Engineer: The target is an anti-sigma factor antagonist from Bacillota: MQMNMTSFLQDKRLTIALKGEIDHHSAKDTMRIIGNKIDIYLPMVCVLDFRDVTFMDSSGIAIVIHAIRRMRELRGVVRVENVPPQPMKVLKASGMERIVVIEERSMAHEV

The starting antibody Fv, numbered sequentially along each chain, is: VH: QVQLQQSGPRLVRPSQTLSLTCAISGDSVTSSGIDWNWIRQSPSRGLEWLGYTYYSRRWYNDYAVSVKSRITVNPDTSRNQFTLQLNSVTPEDTALYYCARATDYWFFDYWGQGTLVTVSS VL: QSALTQPASVSGSPGQSITISCTGTSSDIGAYDLVSWYQQHPDKAPKVLLYYDDIRPSGVSSRFSGSKSGNTASLTISGLQAEDQADYHCSSPSEDESMVFGGGTKLTVL

Predicted complex (target, then binder):
């Protein structure tokens, strides 16, 4: 299994942690699972947590768009958080930062 | 500018293998976020996706359920092209065959010129 | 696994707006946001008009717009022109196939 998901709900904030590789092979199942979790929990904020994403190709664009559109039906918002350098490069190249909040993964440097 | 140029025979006998080639210019068969597809079109079935190949740290393939047992799509990095092989053809495989590039894997933004392949004795 | 359903034909007069439907299931159009639309003139390869349900590539007229509700996607052509006479195809991935197409719609401009 190249990709795992865990989720956690606190109040109206659903965090979906993605782990492993986001690629064309896993993209359809990932979108289905994310959509189902949003439909079950009806959150006001959906966080896609990329901390443990080890690789992403452009299929990650479709996943983020899917979350945005499902959350739009709930009048809610999506955040993409803890994005490592390689996935960040893909998201920026597609222009996703113009339509969703994207935060890079925090690194303990200089400290 | 990306261009896809198709070549291959236009007449194939039943039970033989249909082989088509799609040469790529203006892009690479190994380009990230791109898959390379074969799609066919017939009056009775309309457009029908057949299969793809793509490179993402390694080569991947997928094929339509209806042809999965008979189809192979192969890249050729040295010639910057990819091929379709469809085994054991019947007259039902008569169609206009297209190669196509899918950007972000999900939409076909460049198509070859099409090759009408007739399967008959 | 499922073919997407389009009307076989639609017609309209110059200047009108028309809409072409594409109906699938919760296992394709309803499961993803990956509907694409293609225009195909006679003896030509298809040309992408819309992707991700409603995004227009650079160079495609703003007269073409897309929408989706539930399991049905729609292509709307406003300000219909004679050169819009063509076949129109929708596509989506499905649970069982990397891509499926609709049956196609012939648009006649009268």
């Amino acid at each position: 299994m190249q990709m795992n998901m865990t989720s956690f709900l606190q109040d109206k904030r659903l965090t979906i942690a993605l782990k492993g590789e986001i690629d064309h092979h896993s993209a359809k199942d990932t979108m289905r699972i994310i959509g189902n979790k949003i439909d079950i929990y009806l959150p006001m904020v959906c966080v896609l947590d990329f901390r443990d994403v080890t690789f992403m190709d452009s299929s990650g664009i479709a996943i983020v768009i899917h979350a945005i559109r499902r959350m739009r039906e709930l009048r809610g918002v999506v955040r993409v958080e803890n994005v490592p350098p390689q996935p960040m490069k893909v998201l920026k190249a597609s222009g996703m930062e113009r339509i969703v909040v994207i935060e890079e993964r925090s690194m303990a440097h200089e400290v | 500018q990306v261009q896809l140029q198709q070549s291959g025979p236009r007449l194939v006998r039943p039970s033989q293998t249909l082989s088509l080639t799609c040469a790529i210019s203006g892009d690479s068969v190994t380009s990230s976020g791109i898959d390379w597809n074969w799609i066919r079109q017939s009056p009775s079935r309309g457009l029908e996706w057949l299969g793809y190949t793509y490179y993402s740290r390694r080569w991947y393939n997928d094929y339509a359920v209806s042809v999965k047992s008979r189809i192979t799509v192969n890249p050729d990095t040295s010639r910057n092209q990819f091929t379709l092989q469809l085994n054991s053809v019947t007259p039902e495989d008569t169609a206009l065959y297209y190669c196509a590039r899918a950007t972000d894997y999900w939409f076909f933004d460049y198509w070859g010129q099409g090759t009408l392949v007739t399967v008959s004795s | 696994q499922s073919a997407l359903t389009q009307p076989a034909s639609v017609s309209g007069s110059p200047g009108q707006s028309i809409t072409i439907s594409c109906t699938g299931t919760s296992s394709d159009i309803g499961a993803y946001d990956l509907v694409s639309w293609y225009q195909q003139h006679p003896d030509k390869a298809p040309k992408v008009l819309l992707y991700y349900d409603d995004i227009r590539p650079s160079g495609v007229s703003s007269r073409f717009s897309g929408s989706k509700s539930g399991n049905t996607a729609s292509l709307t052509i406003s300000g219909l022109q004679a050169e819009d006479q063509a076949d129109y195809h929708c596509s989506s991935p499905s649970e069982d196939e990397s891509m499926v197409f609709g049956g196609g719609t012939k648009l006649t401009v009268l």

Analyst: All structures and binding effects here are computed estimates, untested by experiment.

Engineer: What does VH D104T, in CDR-H3, do as a first step?

Analyst: It comes out behind the start in the prediction. Threonine removes a negative charge, but neither design can be placed reliably on the target, so contacts offer no explanation.

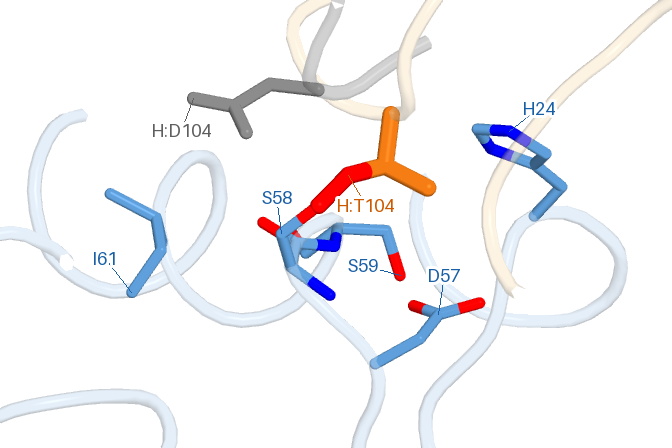
VH D104T is shown with the old side chain gray, the new one orange, and target H24, D57, S58, S59 and I61 blue. These views use one predicted model apiece and draw its polar contacts as dashes; the text counts only contacts that most of the models share.

Engineer: And VL Y52F, in CDR-L2?

Analyst: Computed binding goes down from the start. The ring loses its hydroxyl, though with the pose still uncertain, no particular bond can be blamed.

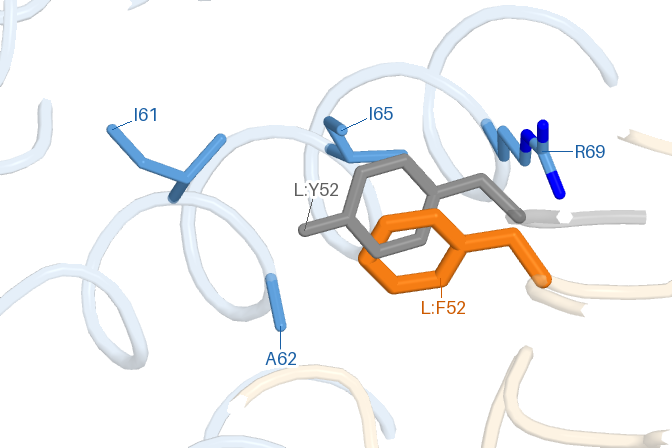
VL Y52F appears with target I61, A62, I65 and R69.

Engineer: How about VH R57H in CDR-H2 with VL A31Y in CDR-L1?

Analyst: The predicted effect is negative. Again there is no dependable pose, and the two changes cannot be judged separately. The start remains the running best.

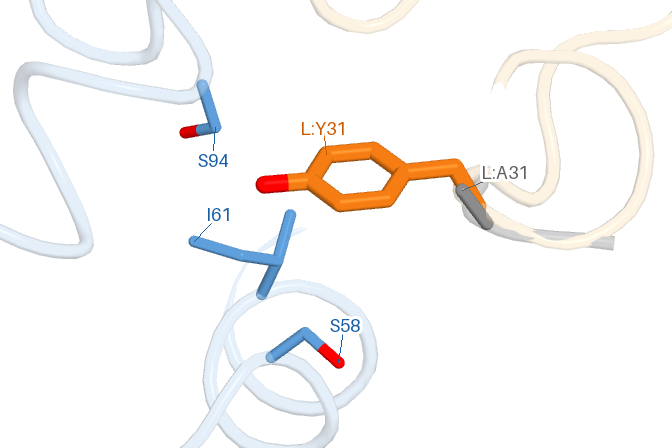
VL A31Y is drawn with target S58, I61 and S94, the old binder overlaid on the new pose.

Engineer: What about VH T103G in CDR-H3 with VL E97D in CDR-L3?

Analyst: Computed binding goes up sharply, and this becomes the running best. A well-defined pose emerges, yet VH G103 makes no lasting target contact and VL D97 only grazes target K28. Glycine may let CDR-H3 adopt a better-fitting shape, but neither change can be credited alone.

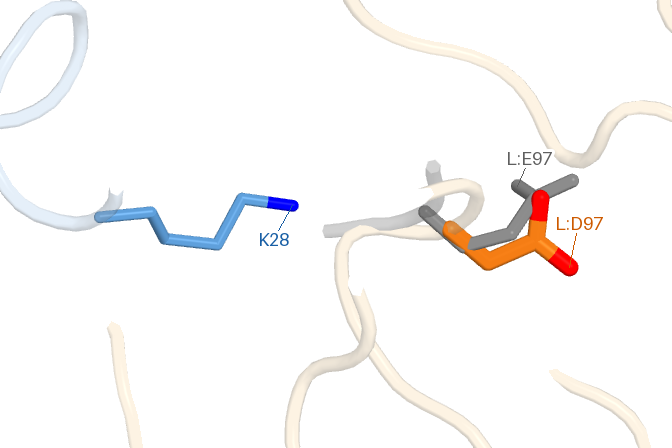
VL E97D is shown with target K28.

Engineer: From there, what do VH D35Y in CDR-H1 and VH D104Y do together?

Analyst: They come out far behind in the prediction. Beforehand, VH D35 hydrogen-bonds to target H24 and VH D104 rests against target S58; afterward, no reliable pose remains. Either bulky ring might crowd the interface.

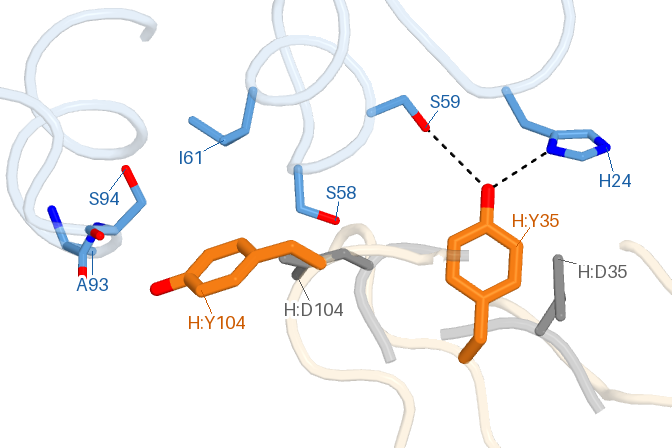
VH D104Y and VH D35Y appear with target residues including H24, S58, S59 and I61.

Engineer: And VH D35S alone?

Analyst: It is predicted to bind more tightly and joins the running best. Serine gives up the hydrogen bond to target H24 and finds no consistent replacement, so contacts don't explain the gain. Perhaps a small neutral residue avoids the cost of partly burying a charge.

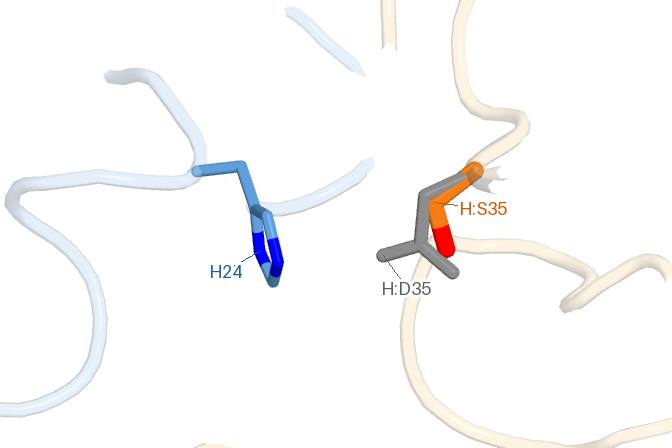
VH D35S is drawn with target H24.

Engineer: How does VH Y54R, in CDR-H2, fare?

Analyst: Computed binding goes down. Arginine still lies against target H24 but lacks tyrosine's hydrogen bond to the target H25 backbone, and VL Y52 loses contact with target I61. New bonds from VH S56 to target D57 and from VH W106 to the target S59 backbone apparently don't compensate.

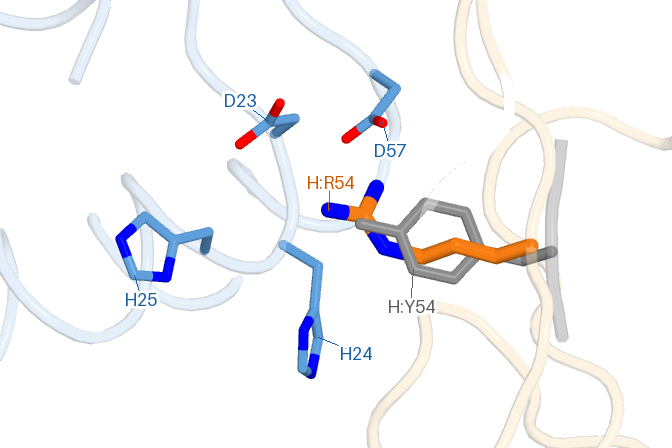
VH Y54R appears with target D23, H24, H25 and D57.

Engineer: What happens with VH Y105F, in CDR-H3?

Analyst: The predicted effect is positive, so the change is kept. Tyrosine contacts target H24 and D57, hydrogen-bonding to the latter; phenylalanine sits against target H24 and S59. Meanwhile, VH Y54 and VH S56 gain hydrogen bonds to target D57, and VH Y60 gains one to target D23. Removing the hydroxyl may free the target's D57 carboxylate for CDR-H2.

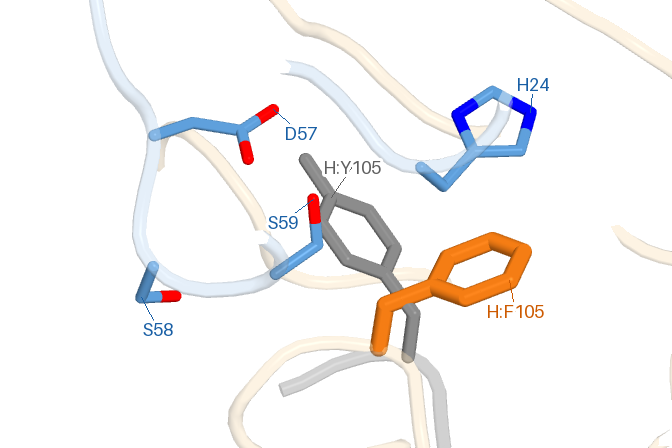
VH Y105F is shown with target H24, D57, S58 and S59.

Engineer: Suppose VH Y52H in CDR-H2 comes with VH W106Y in CDR-H3?

Analyst: That pair is predicted to bind much more weakly. VH Y52 presses against target H24 and hydrogen-bonds to it, whereas histidine hardly reaches it. VH W106 spans target H24, S59 and A62 and bonds to the S59 backbone; tyrosine bonds to target H24 but lets go of S59. The CDR-H2 bonds to target D23 and D57 vanish too, seemingly outweighing new ones to target H25 and S58. Either change could be responsible.

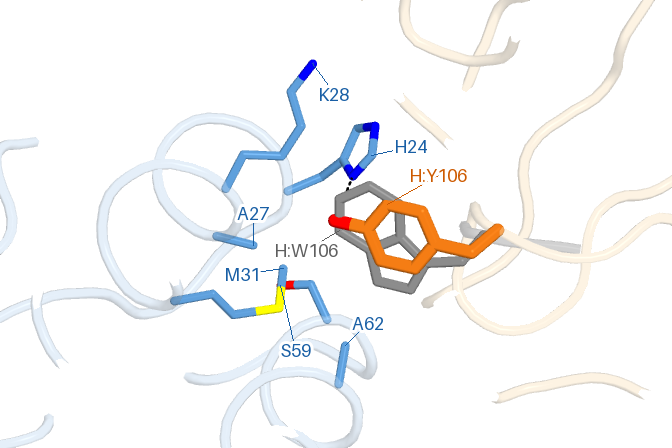
VH W106Y is drawn with target residues including H24, S59 and A62.

Engineer: And VH W106R with VL G30A, in CDR-L1?

Analyst: Computed binding drops steeply, and the pose becomes uncertain. VL G30 only brushes target R70, so replacing the broad tryptophan ring with a flexible, charged chain seems the likelier cause, although this step doesn't isolate it.

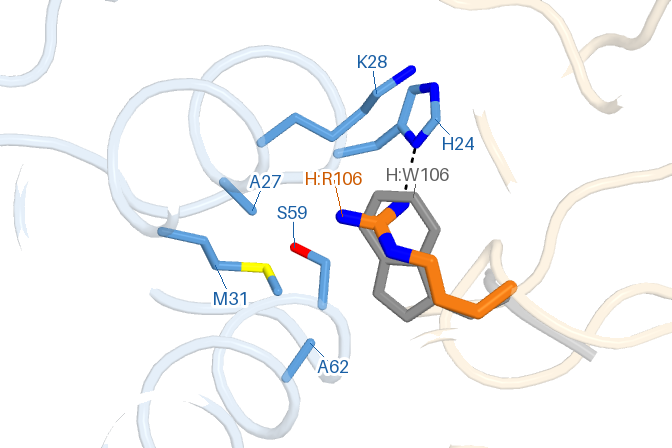
VH W106R appears with target residues including H24, K28, S59 and A62.

Engineer: What of VH W106H with VL Y32F, also in CDR-L1?

Analyst: The predicted effect is strongly negative. The smaller histidine merely skims target H24 and A62 and loses target S59. VL F32 keeps the tyrosine's contact with target K28 but not M31. The CDR-H2 bonds to target D23 and D57 disappear again, so the damage may be spread across several loops.

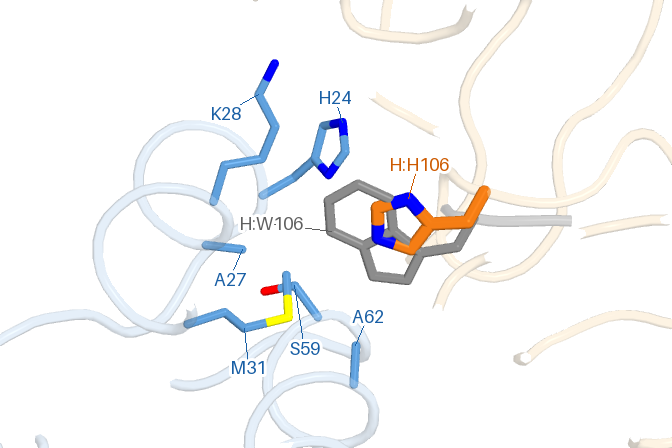
VH W106H is shown with target residues including H24, M31, S59 and A62.

Engineer: How do VH S56D in CDR-H2 and VL I55F in CDR-L2 work out?

Analyst: They come out about level in the prediction, and the running best stands. Aspartate replaces a hydrogen bond to target D57 with a nearby like charge. VH Y54 and VH Y60 lose their bonds to the target aspartates, and VH R57 comes off target F55. However, VL F55 nestles against target I65 and M96, where isoleucine only grazes target R69. That hydrophobic gain may offset the losses.

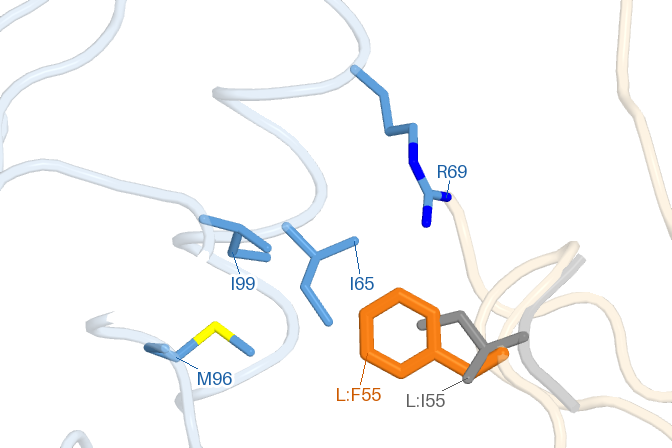
VL I55F is drawn with target I65, R69, M96 and I99.

Engineer: What does VH W106S do by itself?

Analyst: It falls far behind in the prediction, with no trustworthy pose. Serine presumably cannot cover target H24, S59 and A62 as tryptophan does. This single change supports what the paired steps suggest: the large ring matters.

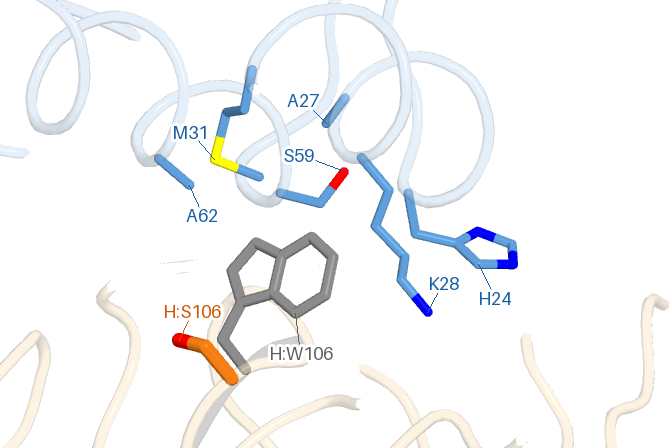
VH W106S is overlaid on the earlier design's pose, with target residues including H24, S59 and A62.

Engineer: And VH Y54F?

Analyst: It is predicted to bind far more weakly. The ring still meets target H24, but without the hydroxyl it cannot bond to target D57. VH S56 loses that partner too, and VH Y60 loses target D23 and H24, while the VH G33 backbone gains a bond to target S58. Unlike the hydroxyl at VH 105, this one appears to support a network.

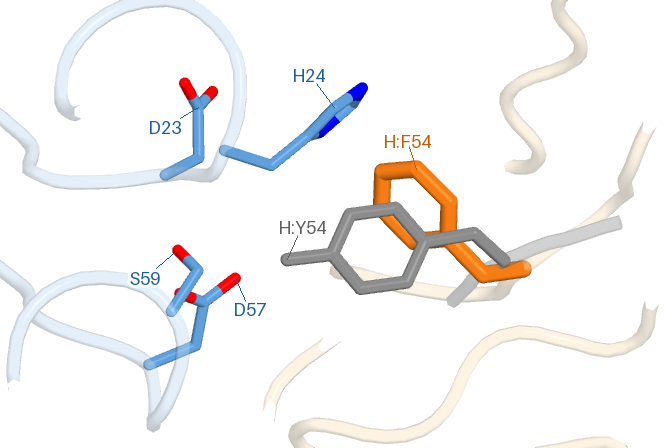
VH Y54F appears with target D23, H24, D57 and S59.

Engineer: What about VH D104P?

Analyst: Computed binding goes down a long way. Proline touches target S58 and S59 but loses aspartate's hydrogen bond to S58. VH F105 shifts from target H24 to A62 and I65, while target H24 also loses its bond with VH Y52 and its contact with VH Y60. Proline's rigid backbone may reshape the loop.

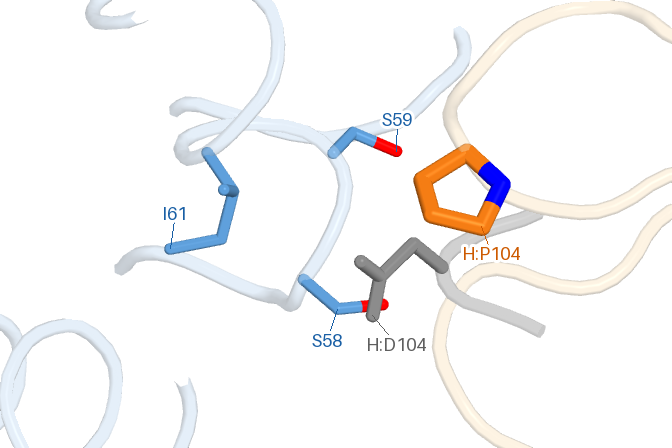
VH D104P is shown with target S58, S59 and I61.

Engineer: Which design is best overall?

Analyst: The one carrying VH D35S, VH T103G, VH Y105F and VL E97D, far ahead of the start in the prediction: VH: QVQLQQSGPRLVRPSQTLSLTCAISGDSVTSSGISWNWIRQSPSRGLEWLGYTYYSRRWYNDYAVSVKSRITVNPDTSRNQFTLQLNSVTPEDTALYYCARAGDFWFFDYWGQGTLVTVSS VL: QSALTQPASVSGSPGQSITISCTGTSSDIGAYDLVSWYQQHPDKAPKVLLYYDDIRPSGVSSRFSGSKSGNTASLTISGLQAEDQADYHCSSPSEDDSMVFGGGTKLTVL

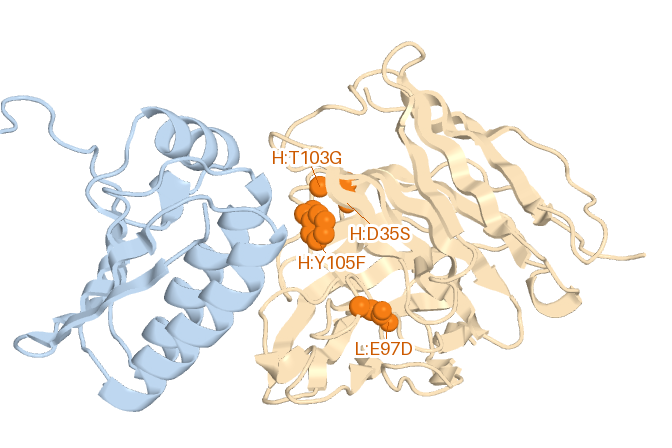
The whole final complex shows the target pale blue, the binder pale orange, and side chains differing from the start as orange spheres.

Engineer: So what does this target want from a binder?

Analyst: The predictions favor aromatic rings around target H24, supplied by VH Y52, Y54, Y60, F105 and W106, with the tryptophan also covering target S59 and A62. They favor hydroxyl donors facing the target's aspartates: VH Y54 and S56 for target D57, and VH Y60 for target D23. Nearby, VH D104 bonds to target S58, and VH R57 forms a salt bridge with target E21.

In the modeled VL interface, VL Y32 and L34 cover target M31, VL Y52 meets target I61 and I65, and VL D33 bonds to target H66. VL D53 and D54 pair with target R69, though no step tests these acidic residues.

The predictions also favor serine at VH 35, phenylalanine over tyrosine at VH 105, and VH G103 together with VL D97. They argue against replacing VH W106 or Y54, removing the VL Y52 hydroxyl, or putting threonine or proline at VH 104.